A Computed Walk Across the Alpha C-Terminal Domain of a Burkholderiaceae RNA Polymerase

Start with an arginine. It sits in a loop of the target, long, positively charged and reachable, and a binder that settles here has to give that charge an answer. The target is an RNA polymerase subunit alpha C-terminal domain-containing protein from Burkholderiaceae, and the sequence shown may be only one domain of it. The binder is a minibinder of 85 residues, mostly helical. Every structure and every binding effect described here was computed; nothing was measured.

Target: MRIVIETTGELADLARARNAIDAMLAPRAVRVESPESIKARGVSTLALSPRTFNLLAQSEVLSVADLCRRTRADLLRIPNFGRGALNEVTAALAARGLCLASGTGGRDE
Starting binder: SISLEEADREAREILRLFKKAPESEDKKIVRRAIRVINELMEMYREALEKGDEEAVEKVESMLEMYLDLIRAMEDIIREKRRNSQ

In silico complex, binder last:
Amino acid sequence: MRIVIETTGELADLARARNAIDAMLAPRAVRVESPESIKARGVSTLALSPRTFNLLAQSEVLSVADLCRRTRADLLRIPNFGRGALNEVTAALAARGLCLASGTGGRDE
Amino acid sequence: SISLEEADREAREILRLFKKAPESEDKKIVRRAIRVINELMEMYREALEKGDEEAVEKVESMLEMYLDLIRAMEDIIREKRRNSQ
């Protein structure tokens, strides 16, 4: 069966798209995720505050993999990205068994 | 059809544009996102039909990333509405 989401660009179309994807993926939802599968997901799956998510997105950090490639120092160089946001990110990654890249920034913690 | 590399680049561009663009552009950007989602859903169905488990898992992960994109776009819209009132 082919499912095509018709759209005129309305906001409700986003919800319909979400529902279609959820329905499509549901039969396989109990599969154990590998670290590689988690890394392919978007950073918003980390339950970050809107502010922290927006700061990451401004620096084009969209996937968990993107985030894992950054060091603490890299993140602190992002304008307005402070230790509060760093703590959010670190905790969110740790909840998934992941961490930021190793680097020179680690000593300053 | 779209490649997974192109879908990844497109998601990043869509989010970047949606945050910066005026509200008059929202519909065009929403259409862009849904067009890619439709292509990914077709790729998923095709991978399932072929029994290509590696392709299924890769497209599945990309679809999940687009779920995150949708959530991000919805949050941005709510923020725009709050600030406009």
């Amino acid at each position: 069966m082919r499912i095509v989401i018709e759209t005129t660009g309305e906001l409700a179309d986003l919800a319909r798209a979400r529902n279609a994807i959820d329905a499509m993926l549901a039969p396989r939802a109990v599969r154990v995720e590998s670290p590689e599968s988690i890394k392919a997901r978007g950073v918003s799956t980390l339950a970050l505050s809107p502010r922290t998510f927006n700061l990451l997105a401004q620096s084009e950090v969209l996937s968990v993999a993107d985030l894992c490639r950054r060091t603490r120092a890299d993140l602190l160089r992002i304008p307005n990205f402070g230790r509060g946001a760093l703590n959010e990110v670190t905790a969110a990654l740790a909840a998934r068994g992941l961490c930021l890249a190793s680097g020179t920034g680690g000593r300053d913690e | 059809s779209i490649s997974l590399e192109e879908a990844d680049r497109e998601a990043r561009e869509i989010l970047r544009l949606f945050k910066k663009a005026p509200e008059s552009e929202d519909k065009k950007i929403v259409r862009r996102a849904i067009r890619v989602i439709n292509e990914l859903m077709e790729m998923y169905r095709e991978a399932l039909e072929k029994g290509d488990e590696e392709a299924v898992e890769k497209v599945e992960s990309m679809l999940e990333m687009y779920l995150d994109l949708i959530r991000a776009m919805e949050d941005i819209i709510r923020e725009k509405r709050r600030n406009s009132q």

That arginine is the target's Arg28. In the starting model, the binder's Glu53 and Glu60 both formed salt bridges with it, and Val56 lay against it. Further along, the binder's Ile70 and Met73 rested on the target's Leu14, while Ile34 and Met41 covered Ile5. Each variant below was built on the current lead and compared with it.

The first variant put glutamine in place of Lys19 and methionine in place of Arg71. Lys19 had only brushed the target's Gln58, and Arg71 had only brushed Ser44. The double variant: no predicted gain, no predicted loss. Neither new side chain held a steady contact, and since the old ones had held so little, there was probably not much to lose. The start remained the current lead.

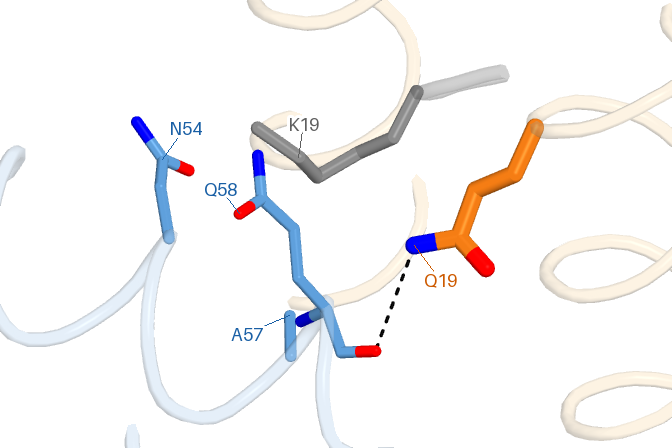
Close-up of glutamine in place of Lys19, with the old side chain in gray, the new one in orange and the target's Asn54, Ala57 and Gln58 in blue. The close-ups each come from a single predicted structure, whose polar contacts are dashed; the text goes by what most predictions agree on, which may be fewer bonds.

Next came alanine in place of Arg45 and isoleucine in place of Met65. Arg45 had lain against the target's Met1 and Arg2, with its positive charge close to Arg2's. Met65 had grazed Leu62. With both edits on the binder, predicted affinity increased relative to the current lead. Ala45 still touched Arg2, Ile65 settled against Leu62 and Ser63, and the binder's Glu49 gained a salt bridge with Arg2. Removing a like charge near Arg2 may have helped, though the two edits share the credit. This variant became the current lead.

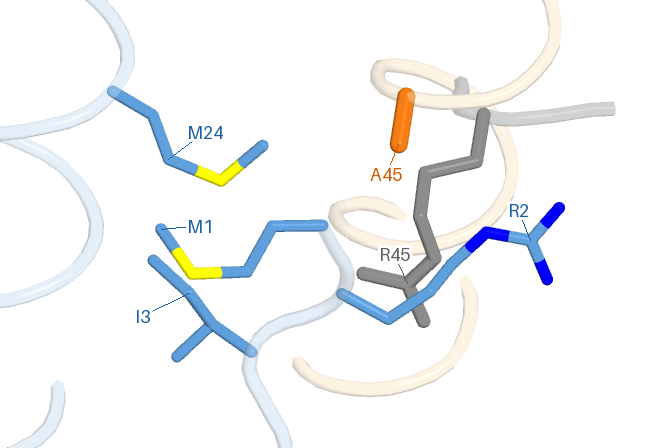
Close-up of alanine in place of Arg45, with the target's Met1, Arg2, Ile3 and Met24.

The third variant carried asparagine in place of Lys27, tyrosine in place of Ile65 and arginine in place of Ala72. Lys27 had sat on the target's Gly9 and bridged to Glu10, Ile65 had covered Leu62 and Ser63, and Ala72 had grazed Ala57. This variant should bind the target less tightly than the current lead, by prediction. Asn27 made only slight contact with Gly9 and Leu11. Tyr65 kept its neighbors, and Arg72 reached Phe53 and Ala57, but the binder's Leu15 lost its hold on Ala57. The contacts don't say which edit did the harm. The lead stayed put.

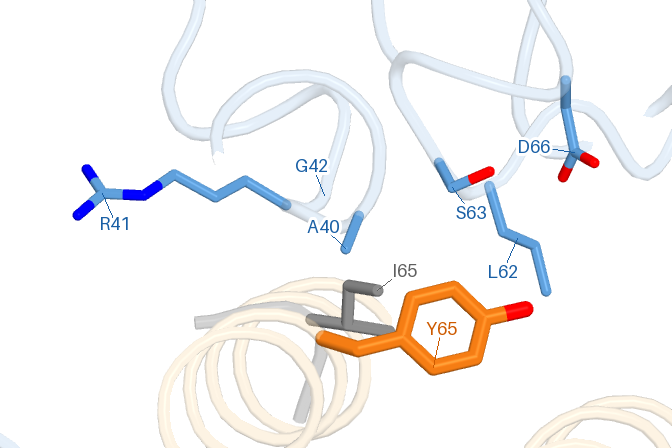
Close-up of tyrosine in place of Ile65, with the target's Ala40, Arg41, Gly42, Leu62, Ser63 and Asp66.

Then phenylalanine in place of Tyr44, alanine in place of Glu60 and asparagine in place of Ser61. Tyr44 had covered the target's Met24 and Leu25. Glu60 had touched Leu25 and bridged to Arg28 and Arg31, while Ser61 had hydrogen-bonded to Arg31 and rested on Ala40. The triple variant: predicted binding neither gained nor lost. Phe44 kept its contacts and added Arg28, Asn61 kept both of its own, and Ala60 was left with light touches. The binder's Glu57 now bridged to Arg31, which may have made up for some of the lost charge. The lead was unchanged.

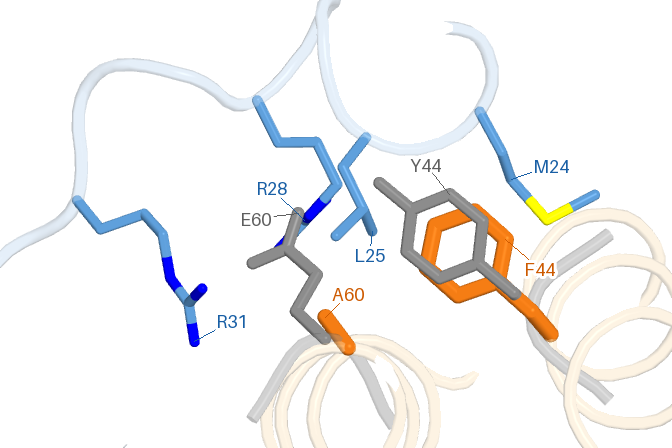
Close-up of phenylalanine in place of Tyr44 and alanine in place of Glu60, with the target's Met24, Leu25, Arg28 and Arg31.

Another triple followed: isoleucine in place of Tyr44, leucine in place of Glu64 and methionine in place of Ile65. Tyr44 had its place over the target's Met24 and Leu25, Glu64 bridged to Arg31 and Arg41, and Ile65 covered Leu62 and Ser63. With these edits on the binder, predicted affinity decreased relative to the current lead. Ile44 kept only Met24, Leu64 moved onto Leu25, and Met65 held on weakly at Gly42 and Ser63. An uncharged leucine cannot pair with two arginines, a likely part of the loss, but the edits weren't separated. The lead held.

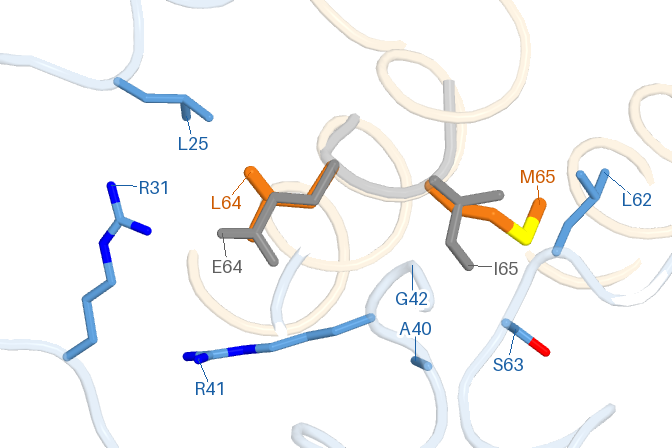
Close-up of leucine in place of Glu64 and methionine in place of Ile65, with the target's Leu25, Arg31, Ala40, Arg41, Gly42, Leu62 and Ser63.

A single edit now: glycine in place of Arg81, near the end of the binder's last helix, where the arginine had just grazed the target's Leu11. This variant should bind the target about as well as the current lead, by prediction. Gly81 made no steady contact. So slight a touch was probably worth little to begin with. The edit was not carried forward.

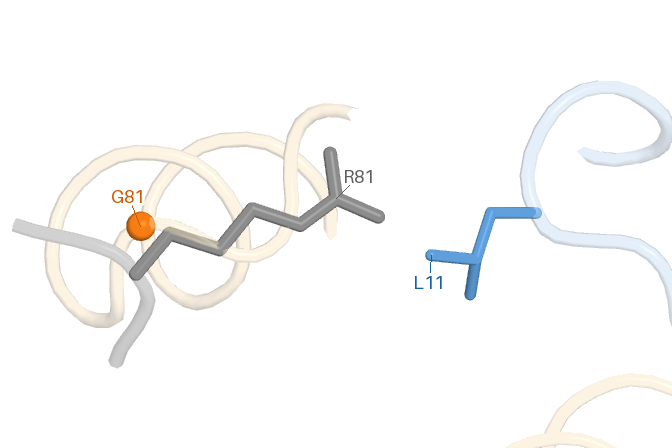
Close-up of glycine in place of Arg81, with the target's Leu11.

The next edit was tryptophan in place of Ile70, which had nestled among the target's Leu14, Ala17 and Arg18. The Trp70 variant: predicted to bind the target far worse. The model could not place the new side chain with confidence, so there are no new contacts to read. Tryptophan is much larger than isoleucine, and a likely reason is that this spot has no room for it. The lead stayed.

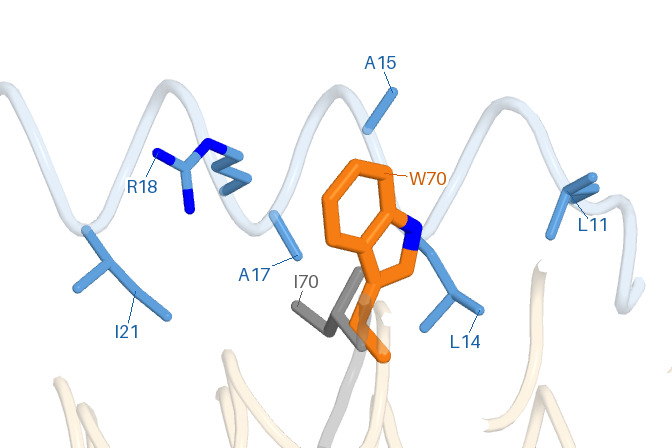
Close-up of tryptophan in place of Ile70, with the target's Leu11, Leu14, Ala15, Ala17, Arg18 and Ile21.

Three edits again: tryptophan in place of Ala11, glycine in place of Arg12 and tryptophan in place of Tyr44. Ala11 had brushed the target's Leu62. Arg12 had bridged to Asp66 and hydrogen-bonded to Ser63, with Arg69's like charge nearby, and Tyr44 had covered Met24 and Leu25. With all three on the binder, predicted affinity fell far below that of the current lead. None of the new residues had a trustworthy placement. Losing the positive charge opposite Asp66 may have contributed, but so may either tryptophan. The lead was kept.

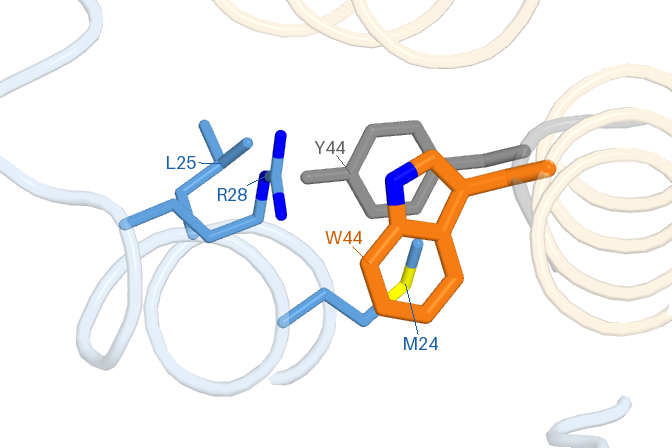
Close-up of tryptophan in place of Tyr44, with the target's Met24, Leu25 and Arg28.

After that, glutamine in place of Lys27, alanine in place of Glu60 and asparagine in place of Ser61. The old residues had the roles already described: Lys27 at the target's Gly9 and Glu10, Glu60 at Leu25, Arg28 and Arg31, and Ser61 at Arg31 and Ala40. This variant should bind the target as well as the current lead, by prediction. Gln27 stayed on Gly9 without the bridge to Glu10, Ala60 rested on Arg28, and Asn61 kept Ala40 but not its hydrogen bond to Arg31. The contacts that survived were perhaps enough. The lead did not change.

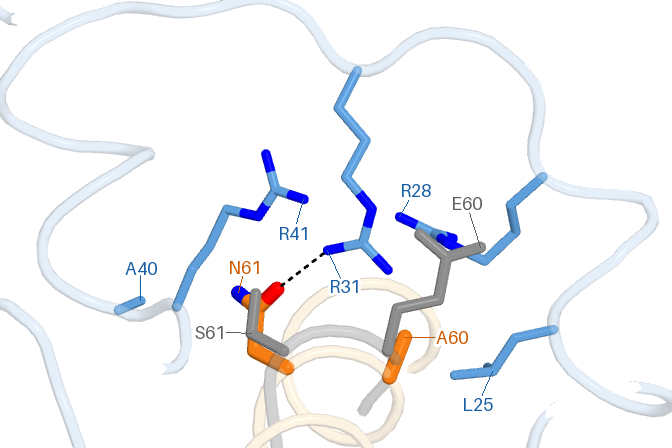
Close-up of alanine in place of Glu60 and asparagine in place of Ser61, with the target's Leu25, Arg28, Arg31, Ala40 and Arg41.

Then lysine in place of Arg16, phenylalanine in place of Tyr44 and aspartate in place of Glu53. Arg16 had lain along the target's Glu60, Tyr44 over Met24 and Leu25, and Glu53 had bridged to Arg28. The triple variant: no gain and no loss in predicted binding. Lys16 and Phe44 kept their contacts, while the shorter Asp53 lost its own. The binder's Glu60 also answered Arg28, which may be why the loss cost so little. The lead remained.

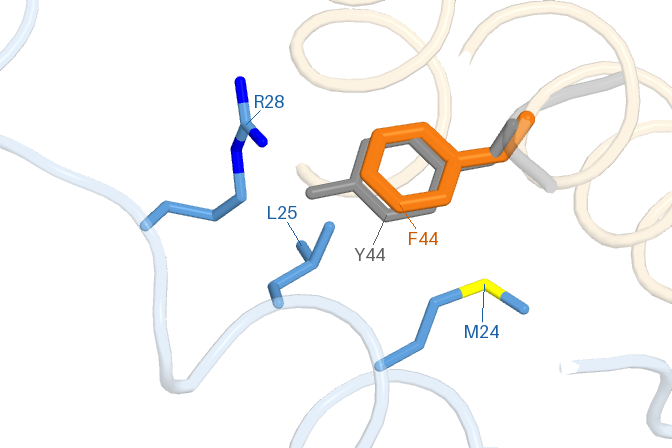
Close-up of phenylalanine in place of Tyr44, with the target's Met24, Leu25 and Arg28.

Now lysine in place of the binder's Arg31, which had rested on the target's Thr8 and hydrogen-bonded to its backbone. With this edit on the binder, predicted affinity matched the current lead. The hydrogen bond was gone, but Lys31 lay across Thr7, Thr8 and Gly9. That wider contact may have balanced the loss. The edit was not adopted.

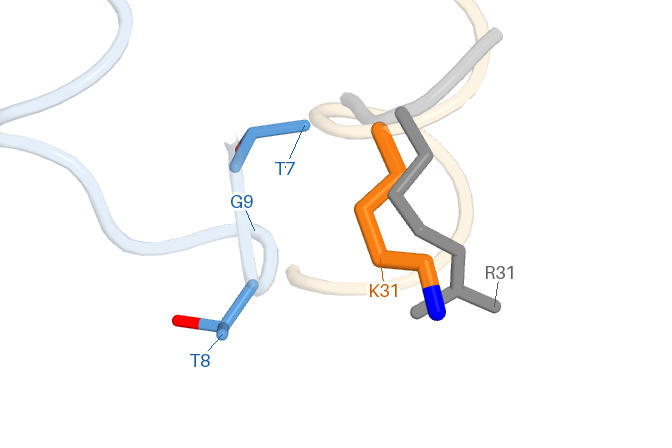
Close-up of lysine in place of the binder's Arg31, with the target's Thr7, Thr8 and Gly9.

Another single edit: tryptophan in place of Leu15, which had sat against the target's Ala57 and Leu62. This variant should bind the target less tightly than the current lead, by prediction. Trp15 stayed on Ala57 and hydrogen-bonded to its backbone, but Leu62 was lost, and so was the distant salt bridge between the binder's Glu49 and the target's Arg2. The larger side chain may have disturbed the fit. The lead stood.

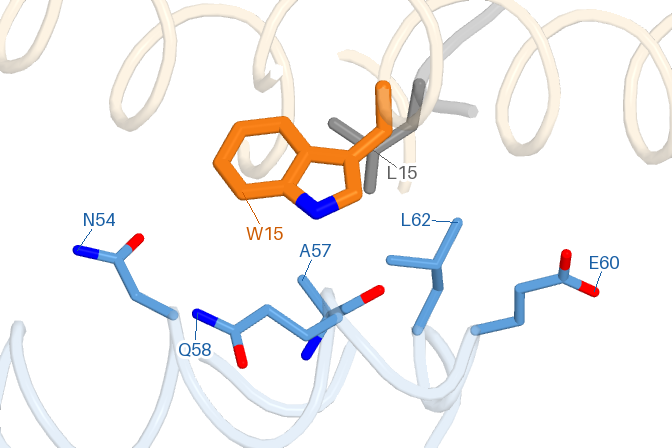
Close-up of tryptophan in place of Leu15, with the target's Asn54, Ala57, Gln58, Glu60 and Leu62.

The next pair was glycine in place of Glu60 and valine in place of Leu67. Glu60 had its two arginine bridges and its contact with Leu25, and Leu67 had lain against the target's Arg18 and Ile21. The double variant: binding predicted to be neither better nor worse. Gly60 only skimmed Leu25, and the binder's Glu74 lost its salt bridge with Arg18. Val67, smaller but still greasy, kept both neighbors, which may have steadied the result. The lead was untouched.

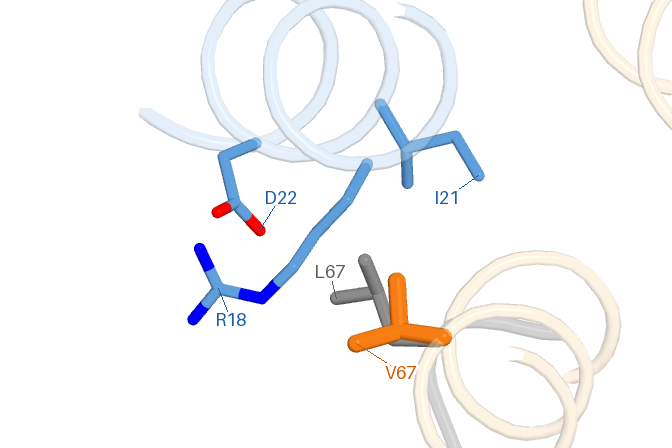
Close-up of valine in place of Leu67, with the target's Arg18, Ile21 and Asp22.

Then lysine in place of Arg12, glutamate in place of Leu48 and alanine in place of Glu60. Arg12 had served the target's Ser63 and Asp66, Leu48 had skimmed Arg28, and Glu60 had held Arg28 and Arg31. With these edits on the binder, predicted affinity increased relative to the current lead. Lys12 kept the bridge to Asp66 but not the bond to Ser63, Glu48 found no steady partner, and Ala60 made slight contact with Leu25 and Arg31. Those changes are mostly losses, so the contacts don't explain the gain. All three edits were carried forward.

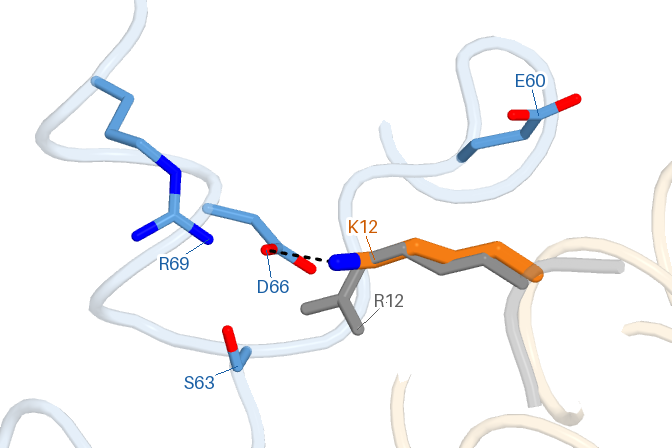
Close-up of lysine in place of Arg12, with the target's Glu60, Ser63, Asp66 and Arg69.

On that new lead, alanine in place of Val56, which had leaned on the target's Arg28. This variant should bind the target more tightly than the current lead, by prediction. Ala56 itself only skimmed Arg28, but the binder's Glu48 now formed a salt bridge with it. A smaller neighbor may have left Arg28 freer to pair with that acid. This was the only edit, so the predicted gain belongs to it, and it joined the lead.

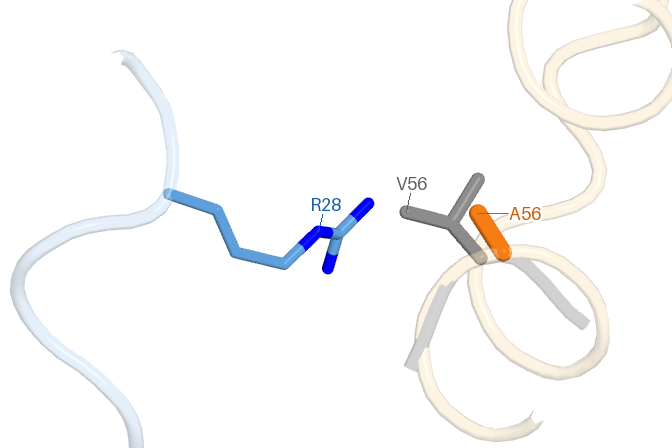
Close-up of alanine in place of Val56, with the target's Arg28.

Next, tyrosine in place of Asp68 and phenylalanine in place of Ile70. Asp68 had touched the target's Gly42 and Phe53 and hydrogen-bonded to Ser44 and to the backbone of Val43 and Ser44. Ile70 sat among Leu14, Ala17 and Arg18. The double variant: predicted to bind the target worse. Tyr68 gained Val43, Ala57 and Leu62, with hydrogen bonds to the backbone of Phe53 and Ala57, and Phe70 kept all of its old neighbors. On contacts alone this looks healthy, so the loss goes unexplained. The lead stayed as it was.

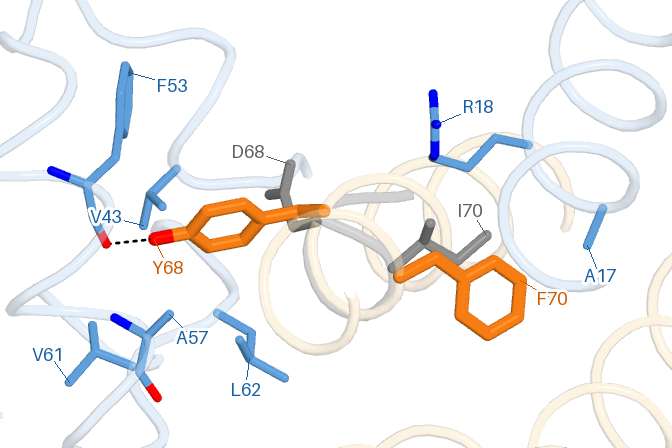
Close-up of tyrosine in place of Asp68 and phenylalanine in place of Ile70, with the target's Ala17, Arg18, Val43, Phe53, Ala57, Val61 and Leu62.

Then glutamine in place of Lys27, alanine in place of Leu67 and phenylalanine in place of Asp68. Lys27 had bridged to the target's Glu10 beside Gly9, Leu67 had covered Arg18 and Ile21, and Asp68 had its hydrogen bonds around Val43 and Ser44. With these edits on the binder, predicted affinity increased relative to the current lead. Gln27 hydrogen-bonded to Glu10, Ala67 kept Ile21 alone, and Phe68 lay against Val43, Phe53, Ala57 and Leu62. A greasy aromatic suits that largely nonpolar patch, a plausible source of the gain, though three edits share it. All were carried forward.

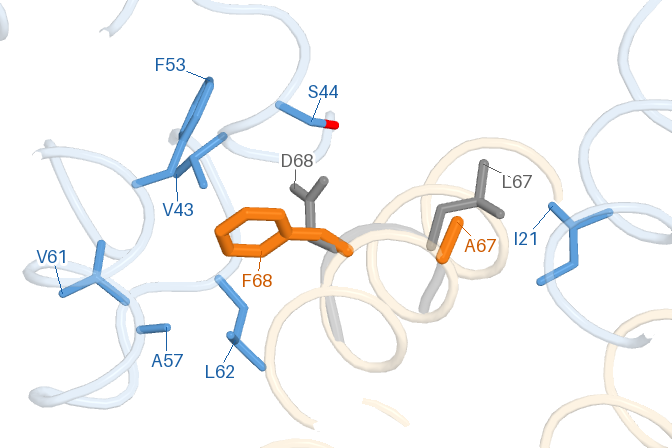
Close-up of phenylalanine in place of Asp68 and alanine in place of Leu67, with the target's Ile21, Val43, Ser44, Phe53, Ala57, Val61 and Leu62.

That variant was the best of the whole series, predicted to bind far better than the starting design.

Final binder: SISLEEADREAKEILRLFKKAPESEDQKIVRRAIRVINELMEMYAEAEEKGDEEAAEKVASMLEIYAFLIRAMEDIIREKRRNSQ

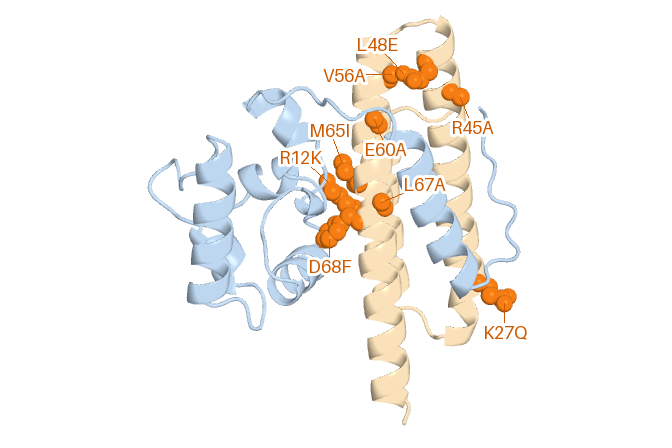
The whole final complex, with the target in pale blue, the binder in pale orange and the side chains that differ from the start shown as orange spheres.

So what does this target want? The predictions favor acids facing its arginines. In the final model, the binder's Glu48, Glu53 and Glu57 meet Arg28, Glu57 and Glu64 meet Arg31, and Glu64 also meets Arg41. Not every acid is needed: position 60 took alanine or glycine without a predicted penalty. Leucine at 64 appeared only in a losing set.

Near the target's Arg2, a small residue at 45 came with a gain, shared with isoleucine at 65. Alanine at 56, beside Arg28, earned its gain alone. At 12, keep a positive charge for Asp66; glycine there belonged to a set that failed badly.

The greasy positions want a measured fit. Isoleucine at 70 is favored, tryptophan there was strongly disfavored, and phenylalanine came with a loss shared with Tyr68. Leucine at 15 beat tryptophan outright. Position 44 accepted tyrosine or phenylalanine, position 67 tolerated smaller greasy residues, and phenylalanine at 68 looks promising, though never tested alone. The thing to avoid, on these predictions, is bulk forced into a spot that is already well filled.